Side-chain substitutions in a minibinder against a VOC domain-containing protein

The target was a VOC domain-containing protein, a member of the vicinal oxygen chelate superfamily. Its site combined helix surfaces, a few strand residues and several loops, with both nonpolar and charged side chains.

Target sequence: MTNPPPFHIAFPVDDLAAARKFYGSVLGCAEGRSAESWIDFNLYGHQIVAHYKAPSHSPSDLNPRSDLHRNRVDGHDVPVPHFGVVLDMDQWRALADRLTAAGVEFIIEPYLRFKGQPGEQATMFFLDPAGNALEFKAFADRSLLFAK

Starting sequence of the 79-residue helical minibinder: VSFSKTAYLEAMALSVRRLATRAFARQVERHRGEGLSPEAAFALAADKVRAYYTPRYPRLAPFVDRVLAEEFREALRRQ

Modelled complex:
């Protein structure tokens, strides 16, 4: 059990079978409880919950996630709402290798930010099948997670 | 990158088929409401959906094209 308590986050998906394949098989999360309209996953000790929501309301009528506000990060437009875990470097590297082998199409391919500088960190950014954004990070020096 | 069966592509195909099918239908409604003929509305709808998915999910582009072709043919059949 981790020293900080686990957090919990829920997110909408348009297809629970797609979510099960992505979070279970692609990301490697153990599945927890499930019902007709939701599935729990264990994301590195945190509870994340895919909730079924039928595709509806999109101003563009294209994809429910296409209207998310975006910010420019390292030359890429990324959705402001996103979630993930700050992993140990070895966990991050193992996940990056897994996702690369699975053929995941990244918004930000696995790489080091501020390479060779204080605060050097690993990051990667991608979307789930429903368009939810995920980011996984790691720090070369974990004590810098909250550095100013 | 060739389209192939992988865990990632299988997961994406399940969701993307549902989303692209819905997006096509919604775009058709929008363009018909703008006064386009059925065939013009179907063509523009397919173009809009393709333009969304191709740059974001390039490995799924052949799959999206197939889904849209199916939807277009079905829409024409109902005319």
């Amino acid at each position: 059990m981790t020293n900080p308590p686990p957090f919990h986050i829920a997110f909408p998906v348009d297809d629970l079978a797609a979510a099960r394949k992505f979070y279970g098989s692609v990301l490697g999360c153990a599945e927890g409880r499930s019902a007709e309209s939701w599935i729990d996953f264990n994301l590195y000790g945190h509870q994340i919950v895919a909730h079924y929501k039928a595709p509806s309301h999109s101003p563009s009528d294209l994809n429910p996630r296409s209207d998310l506000h975006r910010n420019r990060v390292d030359g890429h437009d990324v959705p402001v709402p996103h979630f993930g875990v700050v992993l140990d470097m070895d966990q991050w590297r193992a996940l990056a290798d897994r996702l690369t082998a699975a053929g995941v199409e990244f918004i930000i391919e696995p790489y080091l930010r501020f390479k060779g500088q204080p605060g050097e960190q690993a990051t990667m950014f991608f979307l789930d099948p429903a368009g939810n954004a995920l980011e996984f990070k790691a720090f070369a020096d974990r004590s810098l997670l909250f550095a100013k | 990158v060739s389209f192939s069966k992988t865990a990632y592509l299988e997961a994406m195909a399940l969701s993307v088929r549902r989303l692209a099918t819905r997006a096509f239908a919604r775009q058709v409604e929008r363009h018909r409401g703008e006064g386009l003929s059925p065939e013009a509305a179907f063509a523009l709808a397919a173009d809009k959906v393709r333009a969304y998915y191709t740059p974001r999910y390039p490995r799924l582009a052949p799959f999206v094209d197939r889904v849209l072709a199916e939807e277009f043919r079905e829409a024409l059949r109902r005319q």

All structures and binding effects described here were computed, and none was measured.

In the starting model, the binder's first helix ran from target Lys21 and Phe22, past Pro129 and Asp14, to the target loop containing Pro55 and Leu62. Its second helix also met that loop, and its third reached target Glu105. Each candidate was made from, and compared with, the best design so far, called the template.

1. Changing binder Arg18 to Met gave a better predicted binder. In the first helix, the arginine had formed a salt bridge with target Asp15 and a hydrogen bond to the Asp14 backbone. Methionine gave up both, stayed against Asp14 and reached target Pro55, while binder Ser15 and Leu19 picked up contacts with target Arg65. In this setting, the new contacts may have outweighed the lost charge pair. The candidate became the template.

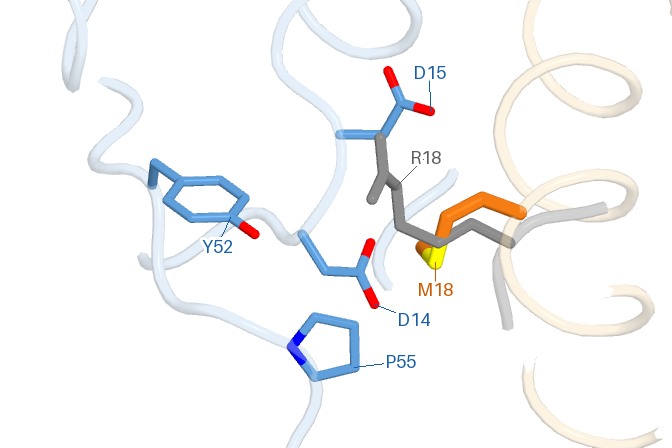
Binder Arg18 to Met, with the old side chain in gray, the new one in orange, and target Asp14, Asp15, Tyr52 and Pro55 in blue. Each close-up shows one of several predicted models, with close polar atoms joined by dashes; the text goes by what most predictions agree on, which may be fewer bonds.

2. Binder Arg22 to Phe, one helical turn along, made a poorer predicted binder. Both side chains rested on target Pro55, so the ring removed a positive charge without finding another partner. Binder Leu19 lost touch with target Arg65, but new hydrogen bonds appeared elsewhere, and the contacts did not clearly explain the decline.

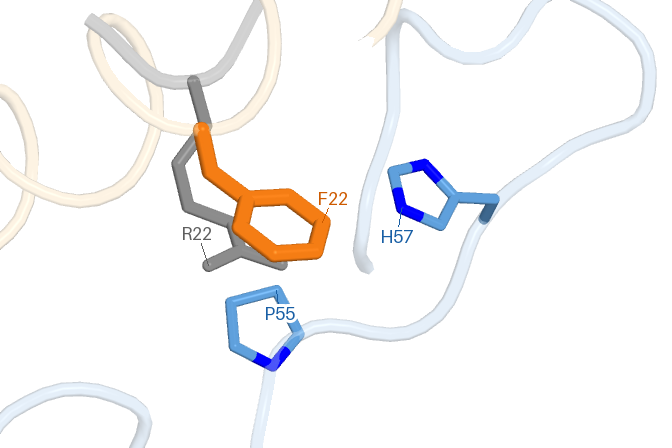
Binder Arg22 to Phe, beside target Pro55 and His57.

3. With binder Ala7 changed to Tyr, the candidate was a much poorer predicted binder. The alanine, early in the first helix, had only grazed target Lys21, Val26 and Ala102. The variant could not be placed reliably on the target, so crowding by the large ring was a plausible but untested explanation.

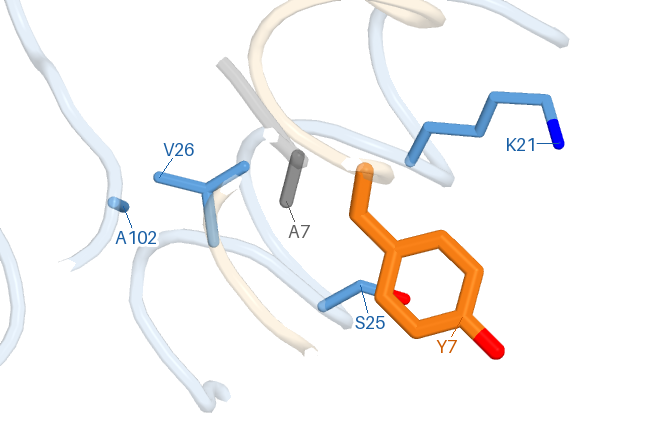
Binder Ala7 to Tyr, with target Lys21, Ser25, Val26 and Ala102.

4. The substitution of binder Tyr8 to Glu produced a far poorer predicted binder. Tyrosine had lain against target Phe22, Gly103, Val104 and Glu105, whereas glutamate kept no consistent contact. The binder shifted, and its Glu10 lost a salt bridge to target Lys21. A carboxylate was probably ill suited to a largely nonpolar patch bordered by another acid.

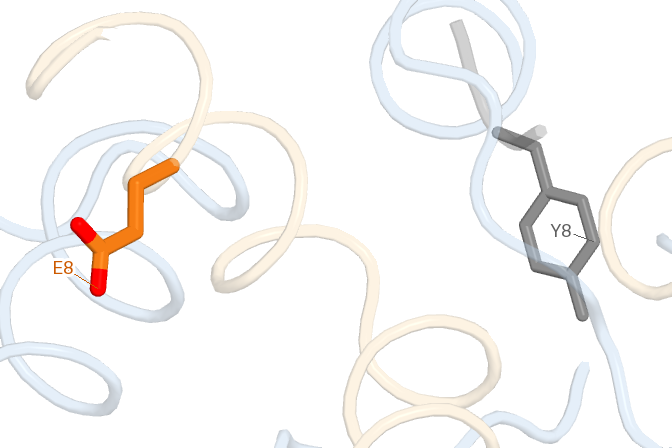
Binder Tyr8 to Glu, with the old binder overlaid on the new pose and no target residue near enough to draw.

5. Binder Tyr8 to Leu yielded a much poorer predicted binder. Leucine failed to hold the patch around target Phe22, the binder moved, and its salt bridge to target Lys21 again disappeared. Hydrophobicity alone therefore seemed insufficient, which pointed to the reach or flat shape of tyrosine.

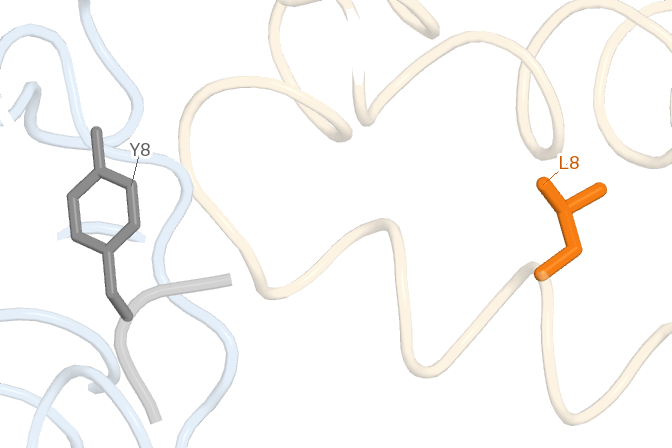
Binder Tyr8 to Leu, with the old binder superimposed on the new pose and no target residue within drawing range.

6. The candidate carrying binder Arg22 to Glu was a far poorer predicted binder. Glutamate only brushed target Pro55, where arginine had packed, and binder Tyr53 lost its hydrogen bond to the backbone of target Leu62. Weaker packing may have been compounded by adding negative charge to a site that already held target Asp14, Asp15 and Asp61.

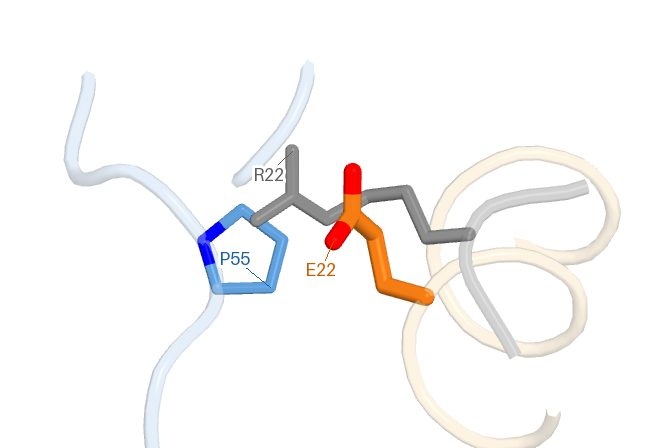
Binder Arg22 to Glu, next to target Pro55.

7. Changing binder Tyr8 to Trp resulted in a much poorer predicted binder. No dependable arrangement of the complex emerged to compare with the tyrosine's fit between target Phe22 and the Gly103 to Glu105 loop. An aromatic ring was apparently not enough either, perhaps because the indole was too broad.

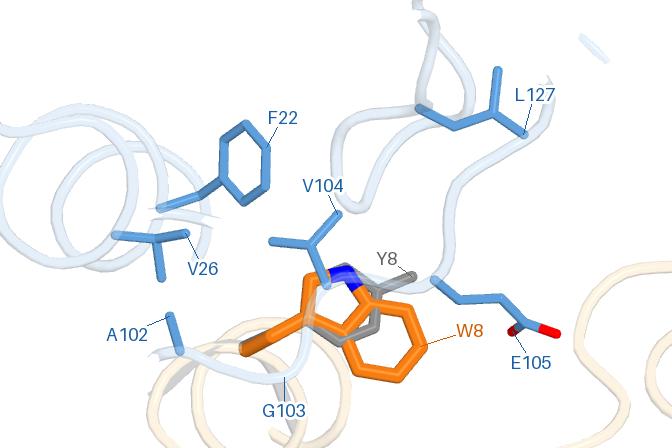
Binder Tyr8 to Trp, among target Phe22, Val26, Ala102 through Glu105, and Leu127.

8. Binder Gln27 to Lys, late in the first helix, gave a far poorer predicted binder. Glutamine had leaned on target Leu62, and with lysine the binder's position became uncertain. A charge beside that nonpolar residue may have been unfavorable, although the old contact hardly accounted for so large a drop.

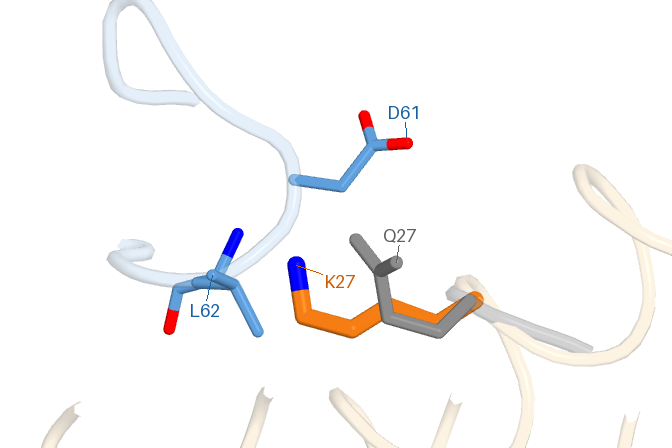
Binder Gln27 to Lys, with the variant overlaid on the earlier pose near target Asp61 and Leu62.

9. Pairing binder Ala11 to Leu with Arg30 to His made a much poorer predicted binder. Ala11 had sat against target Lys21 and Phe22, and Arg30 had formed a salt bridge with target Asp61. The new complex was too uncertain to read. Leucine could have crowded a close contact, and the shorter, mostly neutral histidine could have lost the charge pair, but neither effect was isolated.

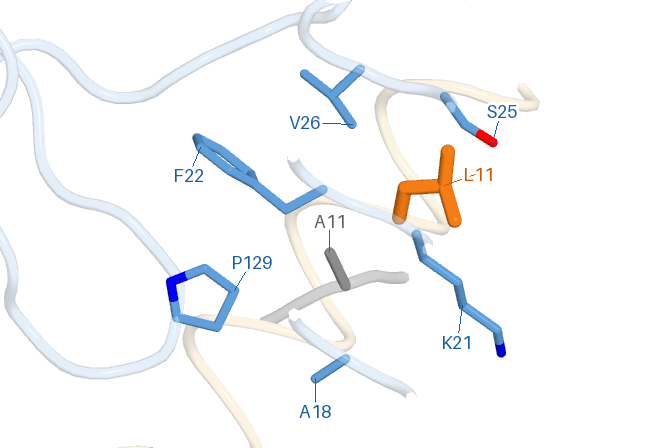
Binder Ala11 to Leu, with target Ala18, Lys21, Phe22, Ser25, Val26 and Pro129.

10. Together, binder Tyr8 to Thr and Glu10 to Val produced a far poorer predicted binder. They removed the ring that met target Phe22 and the acid that paired with target Lys21, and no trustworthy binding geometry remained. Both new residues were also beta-branched, a shape that helices tend to disfavor. Their separate shares in the loss were unknown.

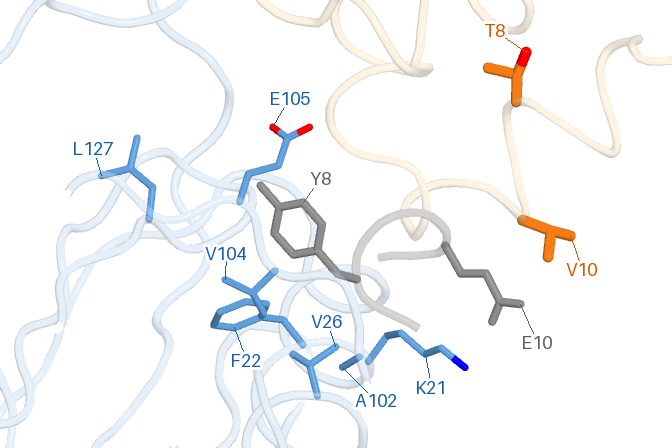
Binder Tyr8 to Thr and Glu10 to Val, overlaid on the earlier pose near target residues including Lys21, Phe22, Val104 and Glu105.

11. A candidate combining binder Ala7 to Tyr and Met12 to Trp was a much poorer predicted binder. Ala7 had skimmed the surface near target Val26, and Met12 had packed against target Pro129, but the variant had no reliable placement. Tyr7 had already been very costly alone, so this said little about tryptophan, except that it offered no rescue.

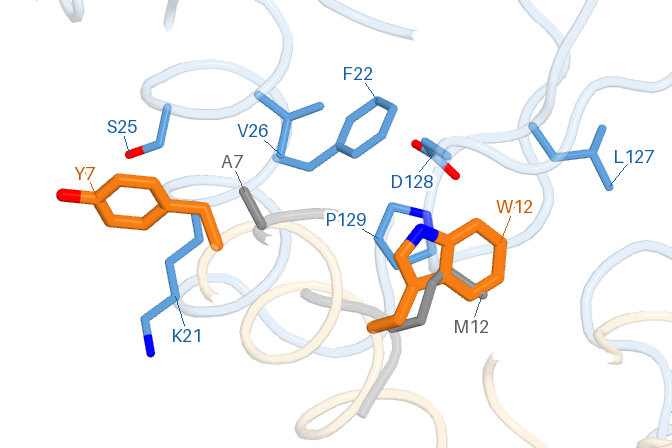
Binder Ala7 to Tyr and Met12 to Trp, with target Lys21, Phe22, Ser25, Val26 and Leu127 through Pro129.

12. Binder Ala7 to Leu led to a far poorer predicted binder. Leucine did pack against target Ser25, Val26 and Ala102, where alanine had made only glancing contact. Farther along the helix, however, binder Met18 lost target Pro55 and binder Leu19 lost target Pro64. As with tyrosine here, added bulk may have disturbed the seating of the whole helix, a cost that local contacts alone would hide.

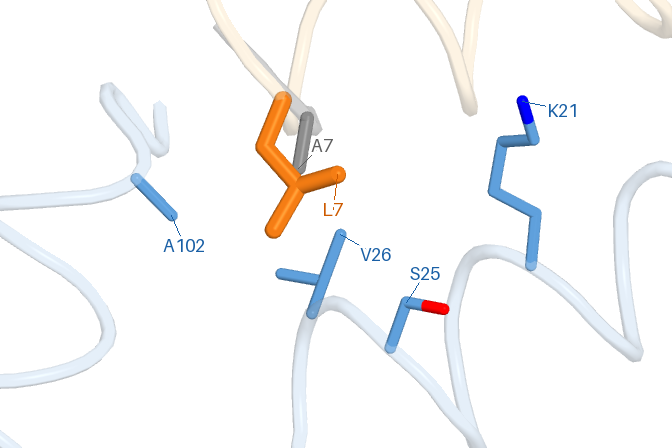
Binder Ala7 to Leu, beside target Lys21, Ser25, Val26 and Ala102.

13. Changing binder Tyr53 to Phe, in the second helix, left a much poorer predicted binder. Without the hydroxyl, the hydrogen bond to the backbone of target Leu62 vanished, and the ring scarcely reached that residue. Binder Arg26 also lost a hydrogen bond to target His57. The hydroxyl probably helped hold this target loop against the binder.

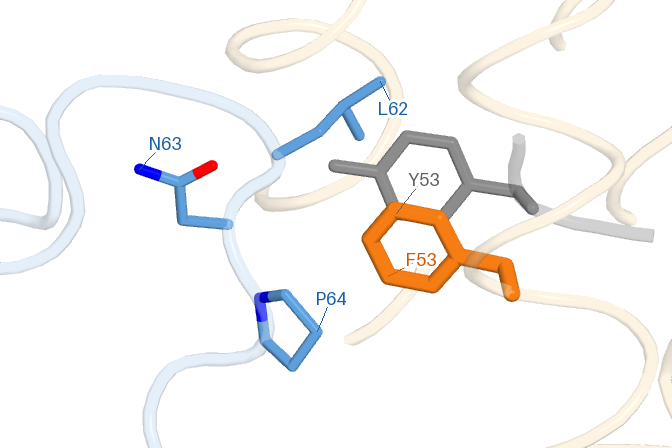
Binder Tyr53 to Phe, near target Leu62, Asn63 and Pro64.

14. With binder Ala41 changed to Leu, in the second helix, the candidate was a better predicted binder. Neither residue made lasting contact with the target, yet the pose shifted. Binder Tyr8 gained target Val26 and exchanged packing on target Glu105 for a hydrogen bond to its backbone, while binder Met18 moved from target Pro55 to Asp15. The benefit was presumably indirect, perhaps through packing within the binder. This candidate became the template.

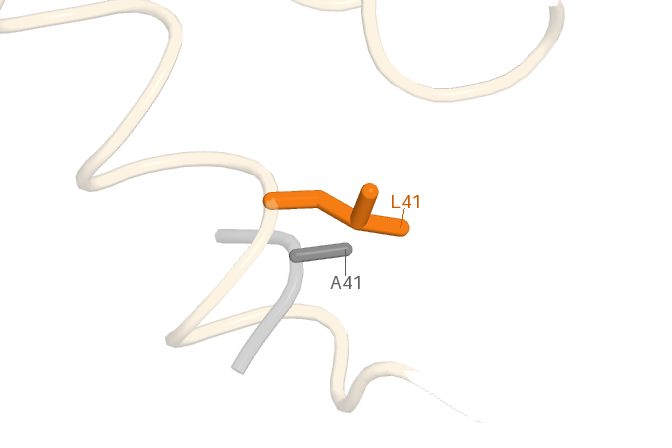
Binder Ala41 to Leu, with the old binder laid over the new pose and no target residue close enough to show.

15. Combining binder Met18 to Arg with Arg22 to Phe gave a better predicted binder. Arg18 kept methionine's contact with target Asp15 and added a salt bridge, while binder Phe22 covered target Ala54 as well as Pro55. Binder Ser15 also regained its hydrogen bond to target Asp14. Each of these residue choices had fared worse in an earlier comparison, so their value seemed to depend on each other, on the pose that came with Leu41, or on both. The pair was carried into the template.

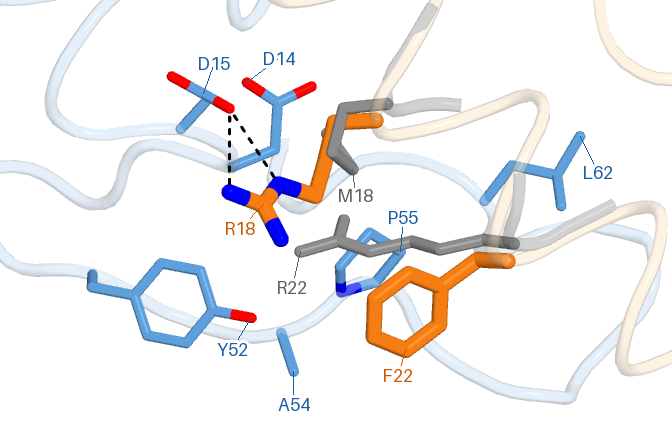
Binder Met18 to Arg and Arg22 to Phe, with target Asp14, Asp15, Tyr52, Ala54, Pro55 and Leu62.

16. Binder Leu19 to Met, in the middle of the first helix, made a poorer predicted binder. Leucine had touched target Asp14 and Leu62, whereas methionine reached target Pro64 and Arg65 in a shifted pose. Binder Tyr8 and Arg26 lost their hydrogen bonds to the backbones of target Glu105 and His57, respectively. The branched leucine may have seated the helix better than the longer, more flexible chain.

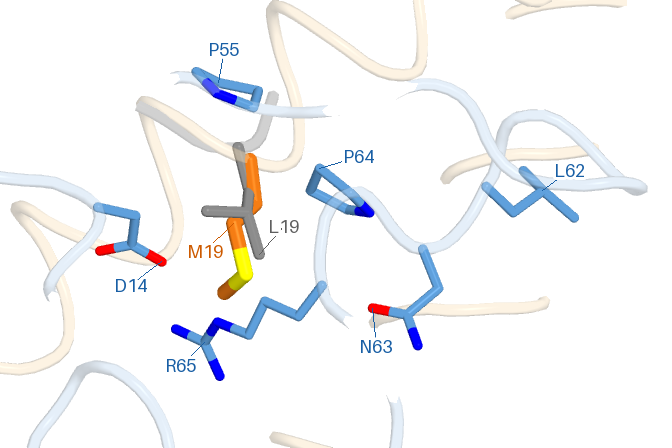
Binder Leu19 to Met, among target Asp14, Pro55 and Leu62 through Arg65.

Candidate 15 was the best design overall, a far better predicted binder than the start, with a confidently modelled interface. Because position 18 had returned to arginine, it differed from the start only by Arg22 to Phe and Ala41 to Leu.

Final sequence: VSFSKTAYLEAMALSVRRLATFAFARQVERHRGEGLSPEALFALAADKVRAYYTPRYPRLAPFVDRVLAEEFREALRRQ

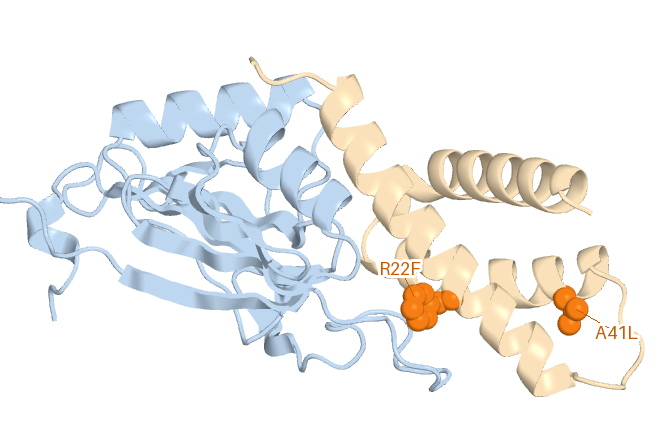
The whole final complex, with the target in pale blue, the binder in pale orange and the side chains that differ from the start as orange spheres.

Against this target, the predictions favored a first helix anchored by binder Tyr8, between target Phe22 and the Gly103 to Glu105 loop, with a small residue at binder position 7 and possibly at 11. Binder Met12, Leu14 and Leu19 supplied nonpolar packing, Ser15 supplied hydrogen bonds, and Glu10 paired with target Lys21. Binder Arg18 against target Asp15 and binder Phe22 against target Ala54 and Pro55 were favored as a pair, in a design that had Leu41 away from the interface. Binder Tyr52 and Arg56 through Leu60 completed the modelled interface around target Asn63, Ser66, Leu127 and Glu105, though they were never varied.

The predictions disfavored bulk at binder position 7, every tested replacement of Tyr8, methionine at 19, an acid at 22, lysine at 27 and loss of the Tyr53 hydroxyl. They also showed that a preference could reverse with context, so a side chain was best judged alongside the rest of its design.